Mutating an antibody Fv against a Streptomyces ParB N-terminal domain-containing protein

An arginine in a short loop between helices was the landmark of this site on the target, a ParB N-terminal domain-containing protein from Streptomyces. All structures and binding outcomes here were predicted, and none was measured.

Target sequence: MTGMPYQGRLSTGLFNDRQIRAKEFNRWDQCHSAFTRGKRREIVDGYKAEITKRGGPKQPIWLDVDDATGHVYIGDGHHRAVALMELGVTEFAFHWRSCAKGGWFTMPPLERETFPFHLLSL

Starting Fv: VH: EVKLEESGGGLVQPGGSMKLSCATSGFTFSSYLMDWVRQSPEKGLEWVAEIGLKSQSYATYYAESVKGRFTISRDDSKRRVYLQMNTLRAEDTGIYYCTGAPLGVTYIVYWGQGTLVTVSA VL: DVVMTQTPLSLPVSLGNQASISCRSSQSLSYDKGKNYLHWYLQKPGQSPKLLIYKASNRASGVPDRFSGSGSGTDFTLKISRVEAEDLGVYFCSQDDELPLTFGSGTKLEIK

Backbone model:
Amino acid sequence: MTGMPYQGRLSTGLFNDRQIRAKEFNRWDQCHSAFTRGKRREIVDGYKAEITKRGGPKQPIWLDVDDATGHVYIGDGHHRAVALMELGVTEFAFHWRSCAKGGWFTMPPLERETFPFHLLSL
Amino acid sequence: EVKLEESGGGLVQPGGSMKLSCATSGFTFSSYLMDWVRQSPEKGLEWVAEIGLKSQSYATYYAESVKGRFTISRDDSKRRVYLQMNTLRAEDTGIYYCTGAPLGVTYIVYWGQGTLVTVSA
Amino acid sequence: DVVMTQTPLSLPVSLGNQASISCRSSQSLSYDKGKNYLHWYLQKPGQSPKLLIYKASNRASGVPDRFSGSGSGTDFTLKISRVEAEDLGVYFCSQDDELPLTFGSGTKLEIK
């Protein structure tokens, strides 16, 4: 078994307040509002250009699974998520990790350790 | 030649309703963020509302002073933006400008001529 | 909300003289080197505002080089090196770093 992190693909349709949540914000609509103008808009537009040129972002999105609740969050990739949604891209590549309360580091999942997809069921 | 042309302003009593329209031409309307900005002697220039692109699902944003009373909308096929104003108050009096900003450049690039809205008993 | 404080509110000037207008924001409008979310508009008498300077220091198309903008962080300045009669009107600074968009109260440039 390699020591490489698991990588999967998911639908961008899962970016919502019931499935893949925005960790930096309370709700996705607050995320979108914050990204309409200024420096955050320029970051989104930069990712839109990158994704258009390359066929995808350079770095997969990181998903954080909260061990206590089973909730799934964007851990790293809010601007990429918005860029993908605005471009109408239907799938995204991701890595994931379990996160303990208070920000304690957890062991990264091994390549064979698949994502707990059942956590995204409605 | 770029043109933004507001209409629909006039005199209205407090509690009344009014719908503003903005006809646009000379730019790729569907690629622009569209905003309403108003001007009064008491408050100067005041942002009112914004509507995003189709790629943003036409998301709308409002100043706190108008939230729940005003509704911005757009029709990309007609190159028009609208502002439905309900429950008007005296403090809504002012000149209302239709404005445009390309998404990649978010500062206002174009202003219409303005339409006067007067809310007075 | 980002508060924009503009001074002076009225600026009488003799033709041919320099004018200087200050704009201060309640939070930094700078991001990375050279990215300033501060803009200047001119509203001539009887007209709507028009873009004059964008991103603190870049002249909009057709704006004469006697107009210059400078500053960073929270402090920004618009200068007119030699005022002409066509420069009369109200100058506004504006930020677009976040919603709501906010504007300075305006500086009325007028001839002595």

Antibody residues carry H: or L: for the heavy or light chain, target residues have no prefix, and numbering is sequential along each chain. At the start, that arginine, Arg37, formed salt bridges with H:Asp35 and H:Glu50, while the light chain covered Gly38, Lys39 and Glu42. Each round mutated the template, meaning the best design so far.

1. H:Q56V/L:D97Y replaced a glutamine hydrogen-bonded to Glu86 and an aspartate that held Lys39 by both its charge and its backbone. The pair was predicted to be very harmful, and the Fv could not be placed reliably. Losing polar contacts at either position could have been responsible.

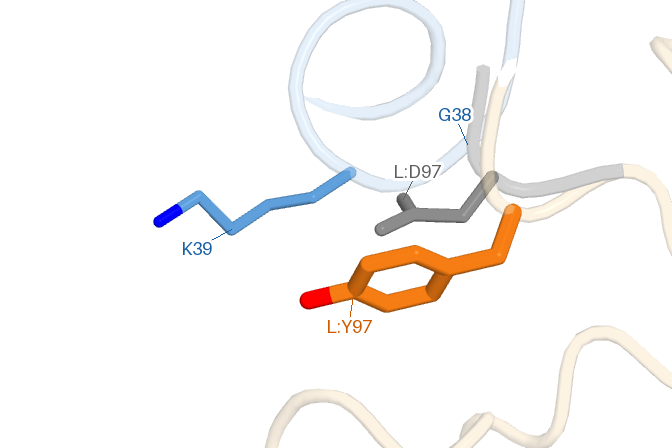
L:D97Y beside Gly38 and Lys39, with the old side chain in gray, the new one in orange and target residues in blue. Throughout, dashed lines are the polar contacts of just the one model drawn; a bond that most other predictions lack is treated as absent in the text.

2. L:Y37M/L:D97W changed the same aspartate and a CDR-L1 tyrosine that lay against Gly38, Lys39 and Glu42, hydrogen-bonding to the last. Predicted affinity was much lower, with no dependable binding mode. Neither new side chain suited the old polar interactions, so the hold on this helix probably suffered.

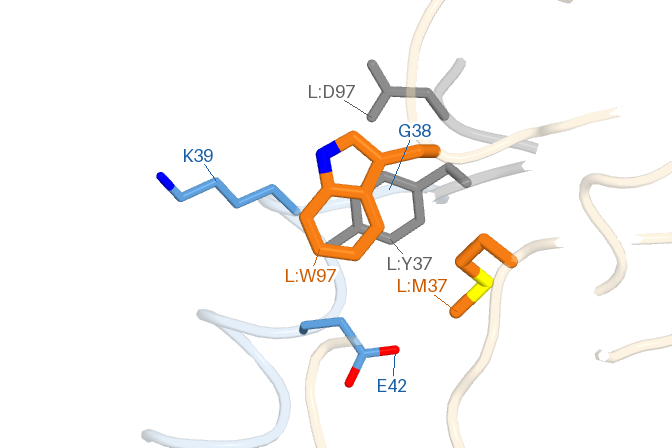
L:D97W and L:Y37M with Gly38, Lys39 and Glu42.

3. H:L33S/H:S55N/H:G104H/L:D96W altered a leucine grazing Thr36 and Arg37, a serine against Glu86, a glycine just reaching Asp45, and an aspartate bonded backbone to backbone with Gly38. By the model, this variant was far less likely to bind. Its position was uncertain, though crowding by the histidine or tryptophan was a plausible cause.

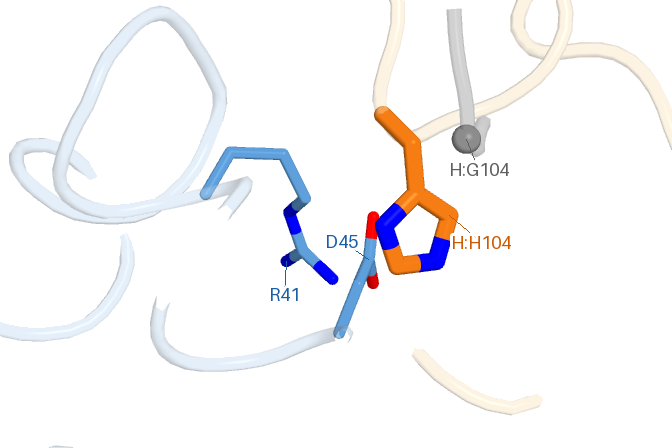
H:G104H near Arg41 and Asp45, with the variant overlaid on the template's pose.

4. H:L33F/H:G104S/L:D97K/L:L99M revisited that leucine and glycine, along with the aspartate paired with Lys39 and a CDR-L3 leucine against Arg37. The set was predicted to impair binding severely. No convincing complex emerged; a lysine facing Lys39 may have turned attraction into repulsion, but that mutation was not tested alone.

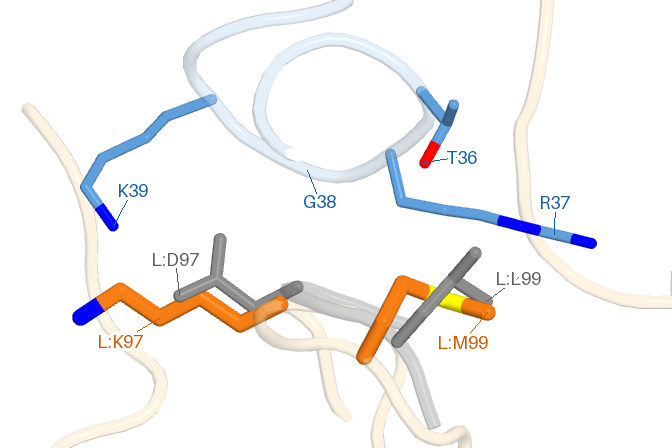
L:D97K and L:L99M on the template's pose, with Thr36, Arg37, Gly38 and Lys39.

5. L:E98D/L:L101E shortened a glutamate that brushed Arg37 and put an acid in place of a leucine resting on it. The result was far inferior by the score and had no settled pose. An acid beside an arginine can be attractive, but Arg37 already had acidic partners, and trading nonpolar cover for more charge probably carried a desolvation cost.

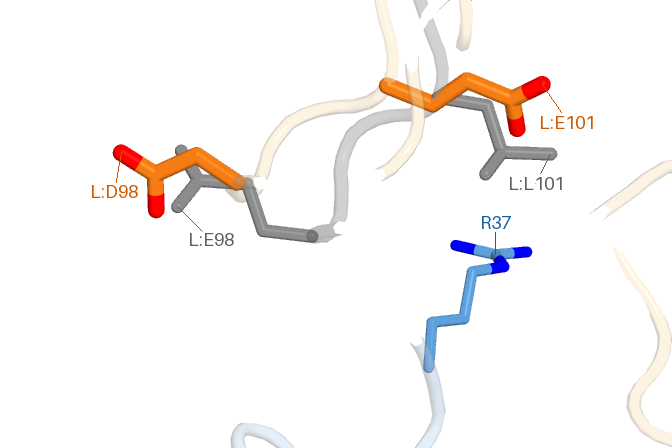
L:L101E and L:E98D around Arg37.

6. H:L33M/H:D35L/L:Y37R/L:D96T replaced the leucine near Thr36, an aspartate bridging to Arg37, the tyrosine on Glu42 and the backbone partner of Gly38. Predicted affinity fell steeply, leaving no trustworthy contacts to inspect. The missing salt bridge and aromatic ring were both reasonable suspects.

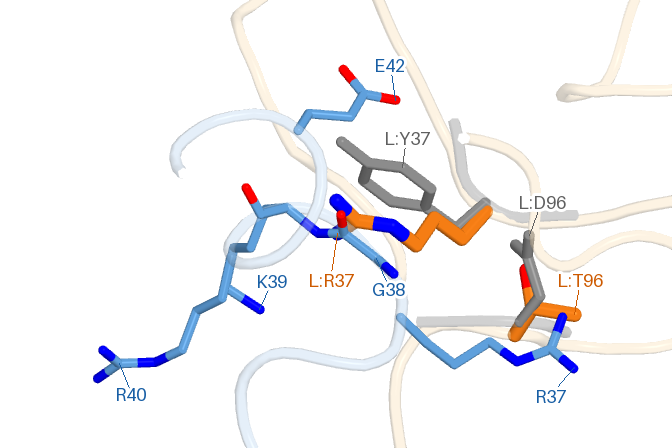
L:Y37R and L:D96T superposed on the template's pose, among Arg37, Gly38, Lys39, Arg40 and Glu42.

7. H:L33W/H:L103E enlarged the leucine skimming Thr36 and Arg37 and put a charge on a CDR-H3 position that leaned on Arg41. Together they were predicted to be strongly harmful, and the complex was poorly defined. Tryptophan may have been too large, or glutamate a poor substitute for nonpolar packing.

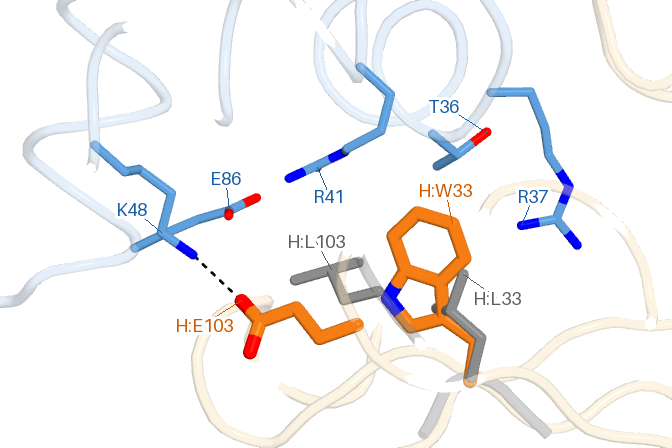
H:L33W and H:L103E with Thr36, Arg37, Arg41, Lys48 and Glu86.

8. L:D97N/L:E98I neutralized the aspartate holding Lys39 and the glutamate at the fringe of Arg37. This was predicted to be harmless but no advance, so the starting design remained the template. L:Asn97 kept the hydrogen bond to the Lys39 backbone without the salt bridge, and L:Ile98 made no lasting contact. Small size and hydrogen bonding therefore seemed more important than charge at L:97.

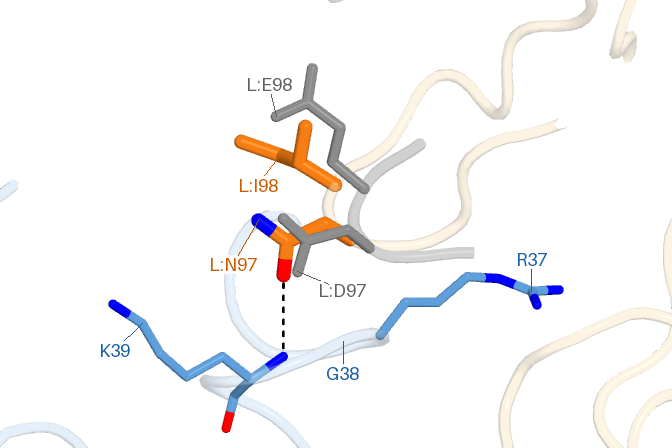
L:D97N and L:E98I alongside Arg37, Gly38 and Lys39.

9. H:A59H/H:P102K changed residues in CDR-H2 and CDR-H3 that had no persistent contact with the target. The pair was predicted to improve binding and became the template. H:His59 now lay against His32, while H:Lys102 found no regular partner. Elsewhere, L:Lys35 gained packing against Glu42, but L:Lys55 lost its bridge to that residue and H:Thr106 left Arg41. The histidine's longer reach was the likeliest benefit, although replacing proline could also have relaxed CDR-H3.

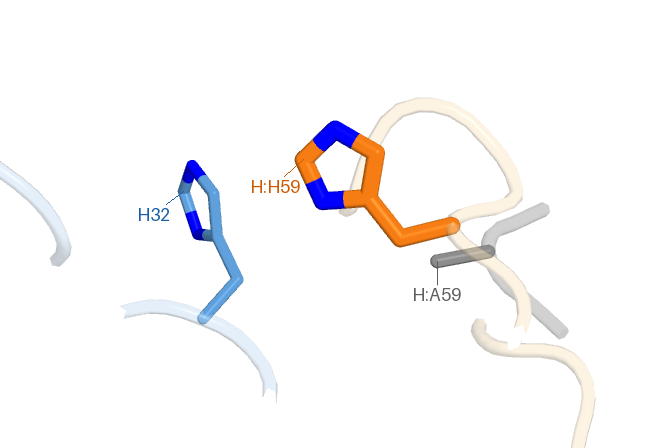
H:A59H next to the target's His32.

10. L:K35Y/L:D97P/L:E98S/L:L99R removed the salt-bridge partners of Glu42 and Lys39, an unengaged glutamate, and a leucine by then resting on Thr36. Binding was much less likely by the model, which offered no reliable arrangement. Besides the lost charge pairs, proline may have distorted CDR-L3, and arginine brought positive charge toward an already basic stretch.

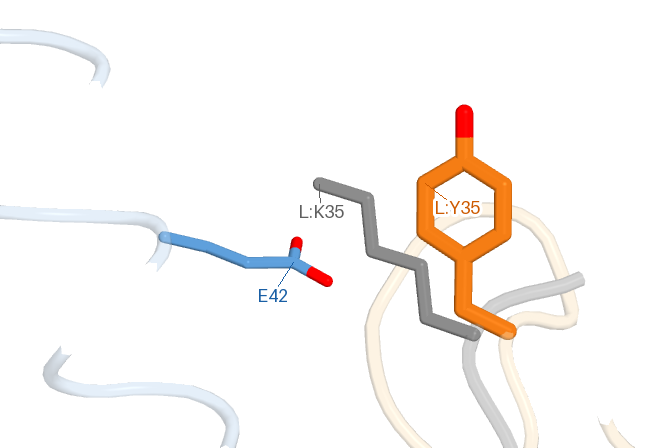
L:K35Y with Glu42, the variant placed on the template's pose.

11. H:L33T/L:Y37K exchanged the leucine lightly touching Thr36 and Arg37 and the tyrosine spanning Gly38, Lys39 and Glu42. The variant scored as greatly inferior and could not be positioned with confidence. Lysine might have paired with Glu42, but like methionine and arginine it lacked the broad, flat ring. That pointed to a need for the tyrosine, though it was never mutated alone.

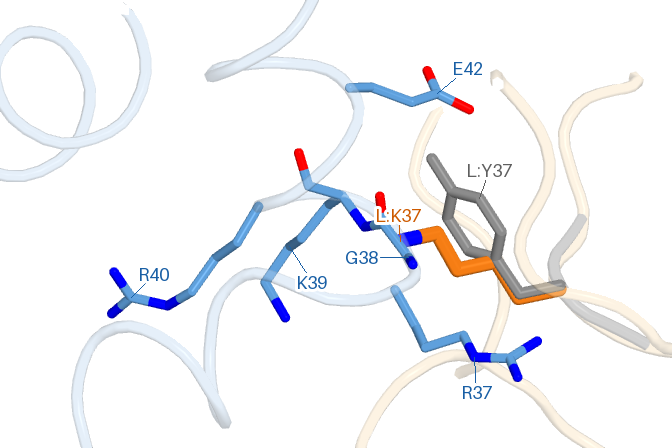
L:Y37K laid over the template's pose, with Arg37, Gly38, Lys39, Arg40 and Glu42.

12. H:E50P/L:L99I replaced a glutamate salt-bridged to Arg37 and the leucine on Thr36. Predicted affinity was higher, and both mutations were carried forward. H:Pro50 and L:Ile99 closed around Arg37, joined by H:Leu33 and H:Trp47, and the isoleucine also reached Ala34. H:Gln56 lost its hydrogen bond to Glu86, and H:Tyr61 its packing with His32 and Thr36. With H:Asp35 still answering the arginine's charge, a snugger nonpolar pocket apparently outweighed these losses.

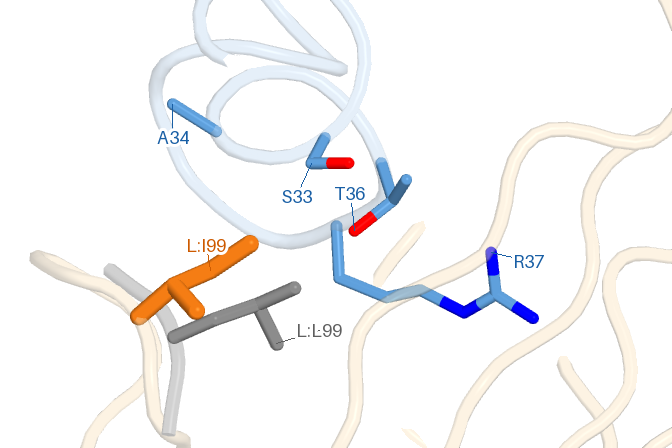
L:L99I with Ser33, Ala34, Thr36 and Arg37, the previous binder overlaid on the new pose.

13. H:D35W/H:Q56N/H:H59N/L:D97W altered the remaining acid on Arg37, the glutamine against Arg41 and Glu86, the histidine on His32 and the aspartate on Lys39. The combination was predicted to impair binding badly and gave no credible pose. Tryptophan at H:35 would probably have crowded Arg37 and left its charge unpaired, though the other mutations may have contributed.

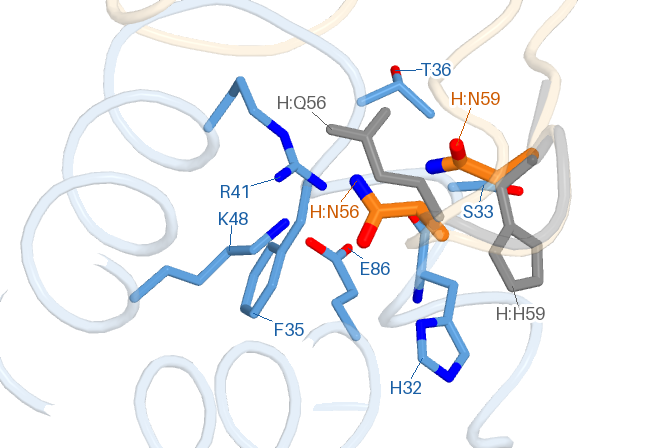
H:Q56N and H:H59N set on the template's pose, with His32, Ser33, Phe35, Thr36, Arg41, Lys48 and Glu86.

14. H:L33I/H:P50L swapped the leucine and proline lining the Arg37 pocket for other nonpolar residues. Predicted affinity was far lower. The pose shifted, and both new side chains only grazed Thr36 and Arg37. H:Trp47 came away from Arg37, H:Gln56 left Arg41, and H:Thr60 lost a backbone hydrogen bond with Ser33. The pocket seemed to depend on shape as well as hydrophobicity.

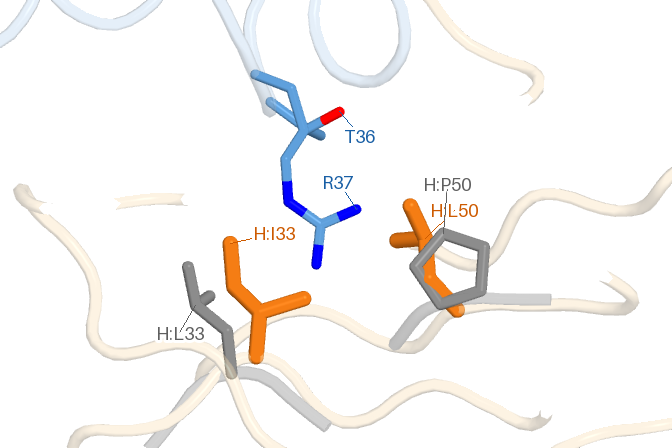
H:L33I and H:P50L beside Thr36 and Arg37, the previous binder overlaid on the new pose.

15. H:L33F/H:Q56D/H:V109Q/L:I99V changed the leucine on Arg37, the glutamine on Arg41 and Glu86, a valine with no stable contact, and the isoleucine on Ala34 and Arg37. The set was predicted to be helpful and was kept. H:Phe33 spanned Arg37 and Arg41, while H:Asp56 formed salt bridges with Arg41 and Lys48 despite sitting near Asp45 and Glu86. L:Val99 retained only Ala34, and H:Gln109 stayed unengaged. New hydrogen bonds joined H:Ser55 to Lys48 and H:His59 to His32, and L:Glu98 paired with Arg40. The ring and the charge pairs plausibly shared the credit. Phenylalanine had also appeared in round 4, where its companions or the earlier pocket may have been the problem.

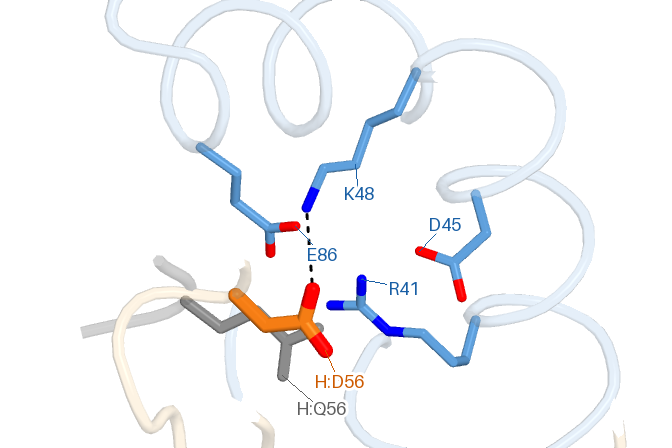
H:Q56D among Arg41, Asp45, Lys48 and Glu86.

The round 15 design was the best overall, with predicted binding far better than at the start. It carried H:L33F/H:E50P/H:Q56D/H:A59H/H:P102K/H:V109Q/L:L99V.

Final Fv: VH: EVKLEESGGGLVQPGGSMKLSCATSGFTFSSYFMDWVRQSPEKGLEWVAPIGLKSDSYHTYYAESVKGRFTISRDDSKRRVYLQMNTLRAEDTGIYYCTGAKLGVTYIQYWGQGTLVTVSA VL: DVVMTQTPLSLPVSLGNQASISCRSSQSLSYDKGKNYLHWYLQKPGQSPKLLIYKASNRASGVPDRFSGSGSGTDFTLKISRVEAEDLGVYFCSQDDEVPLTFGSGTKLEIK

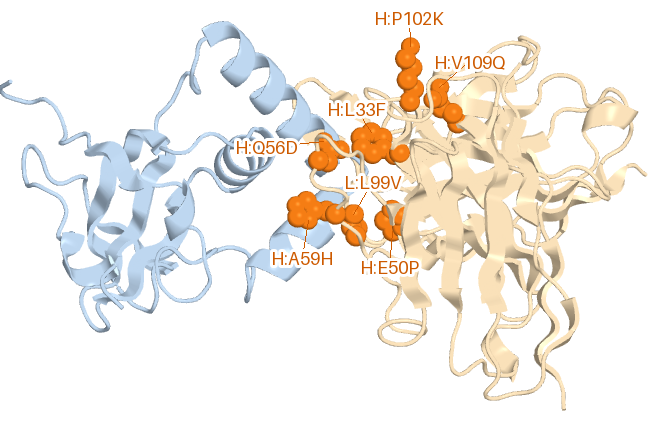
The whole final complex, with the target pale blue, the binder pale orange and side chains that differ from the start as orange spheres.

Above all, the predictions favored a fitted pocket for Arg37: an acid at H:35, walled by H:Phe33, H:Trp47 and a compact H:Pro50, with a backbone hydrogen bond involving H:Thr106. Around it, they favored a short acid at H:56 for Arg41 and Lys48, and histidine at H:59 for His32. On the light chain, the preferred arrangement had L:Tyr31 and L:Tyr37 over Lys39, a lysine near Glu42, aspartate or asparagine at L:97, and a small branched side chain at L:99 against Ala34.

The warnings were less certain, because mutations always came in groups. The predictions went against designs with aromatic, basic or proline residues at L:97, without L:Tyr37 or H:Asp35, with acids replacing L:Leu101 or H:Leu103, or with the Arg37 pocket reshaped by H:Ile33 and H:Leu50.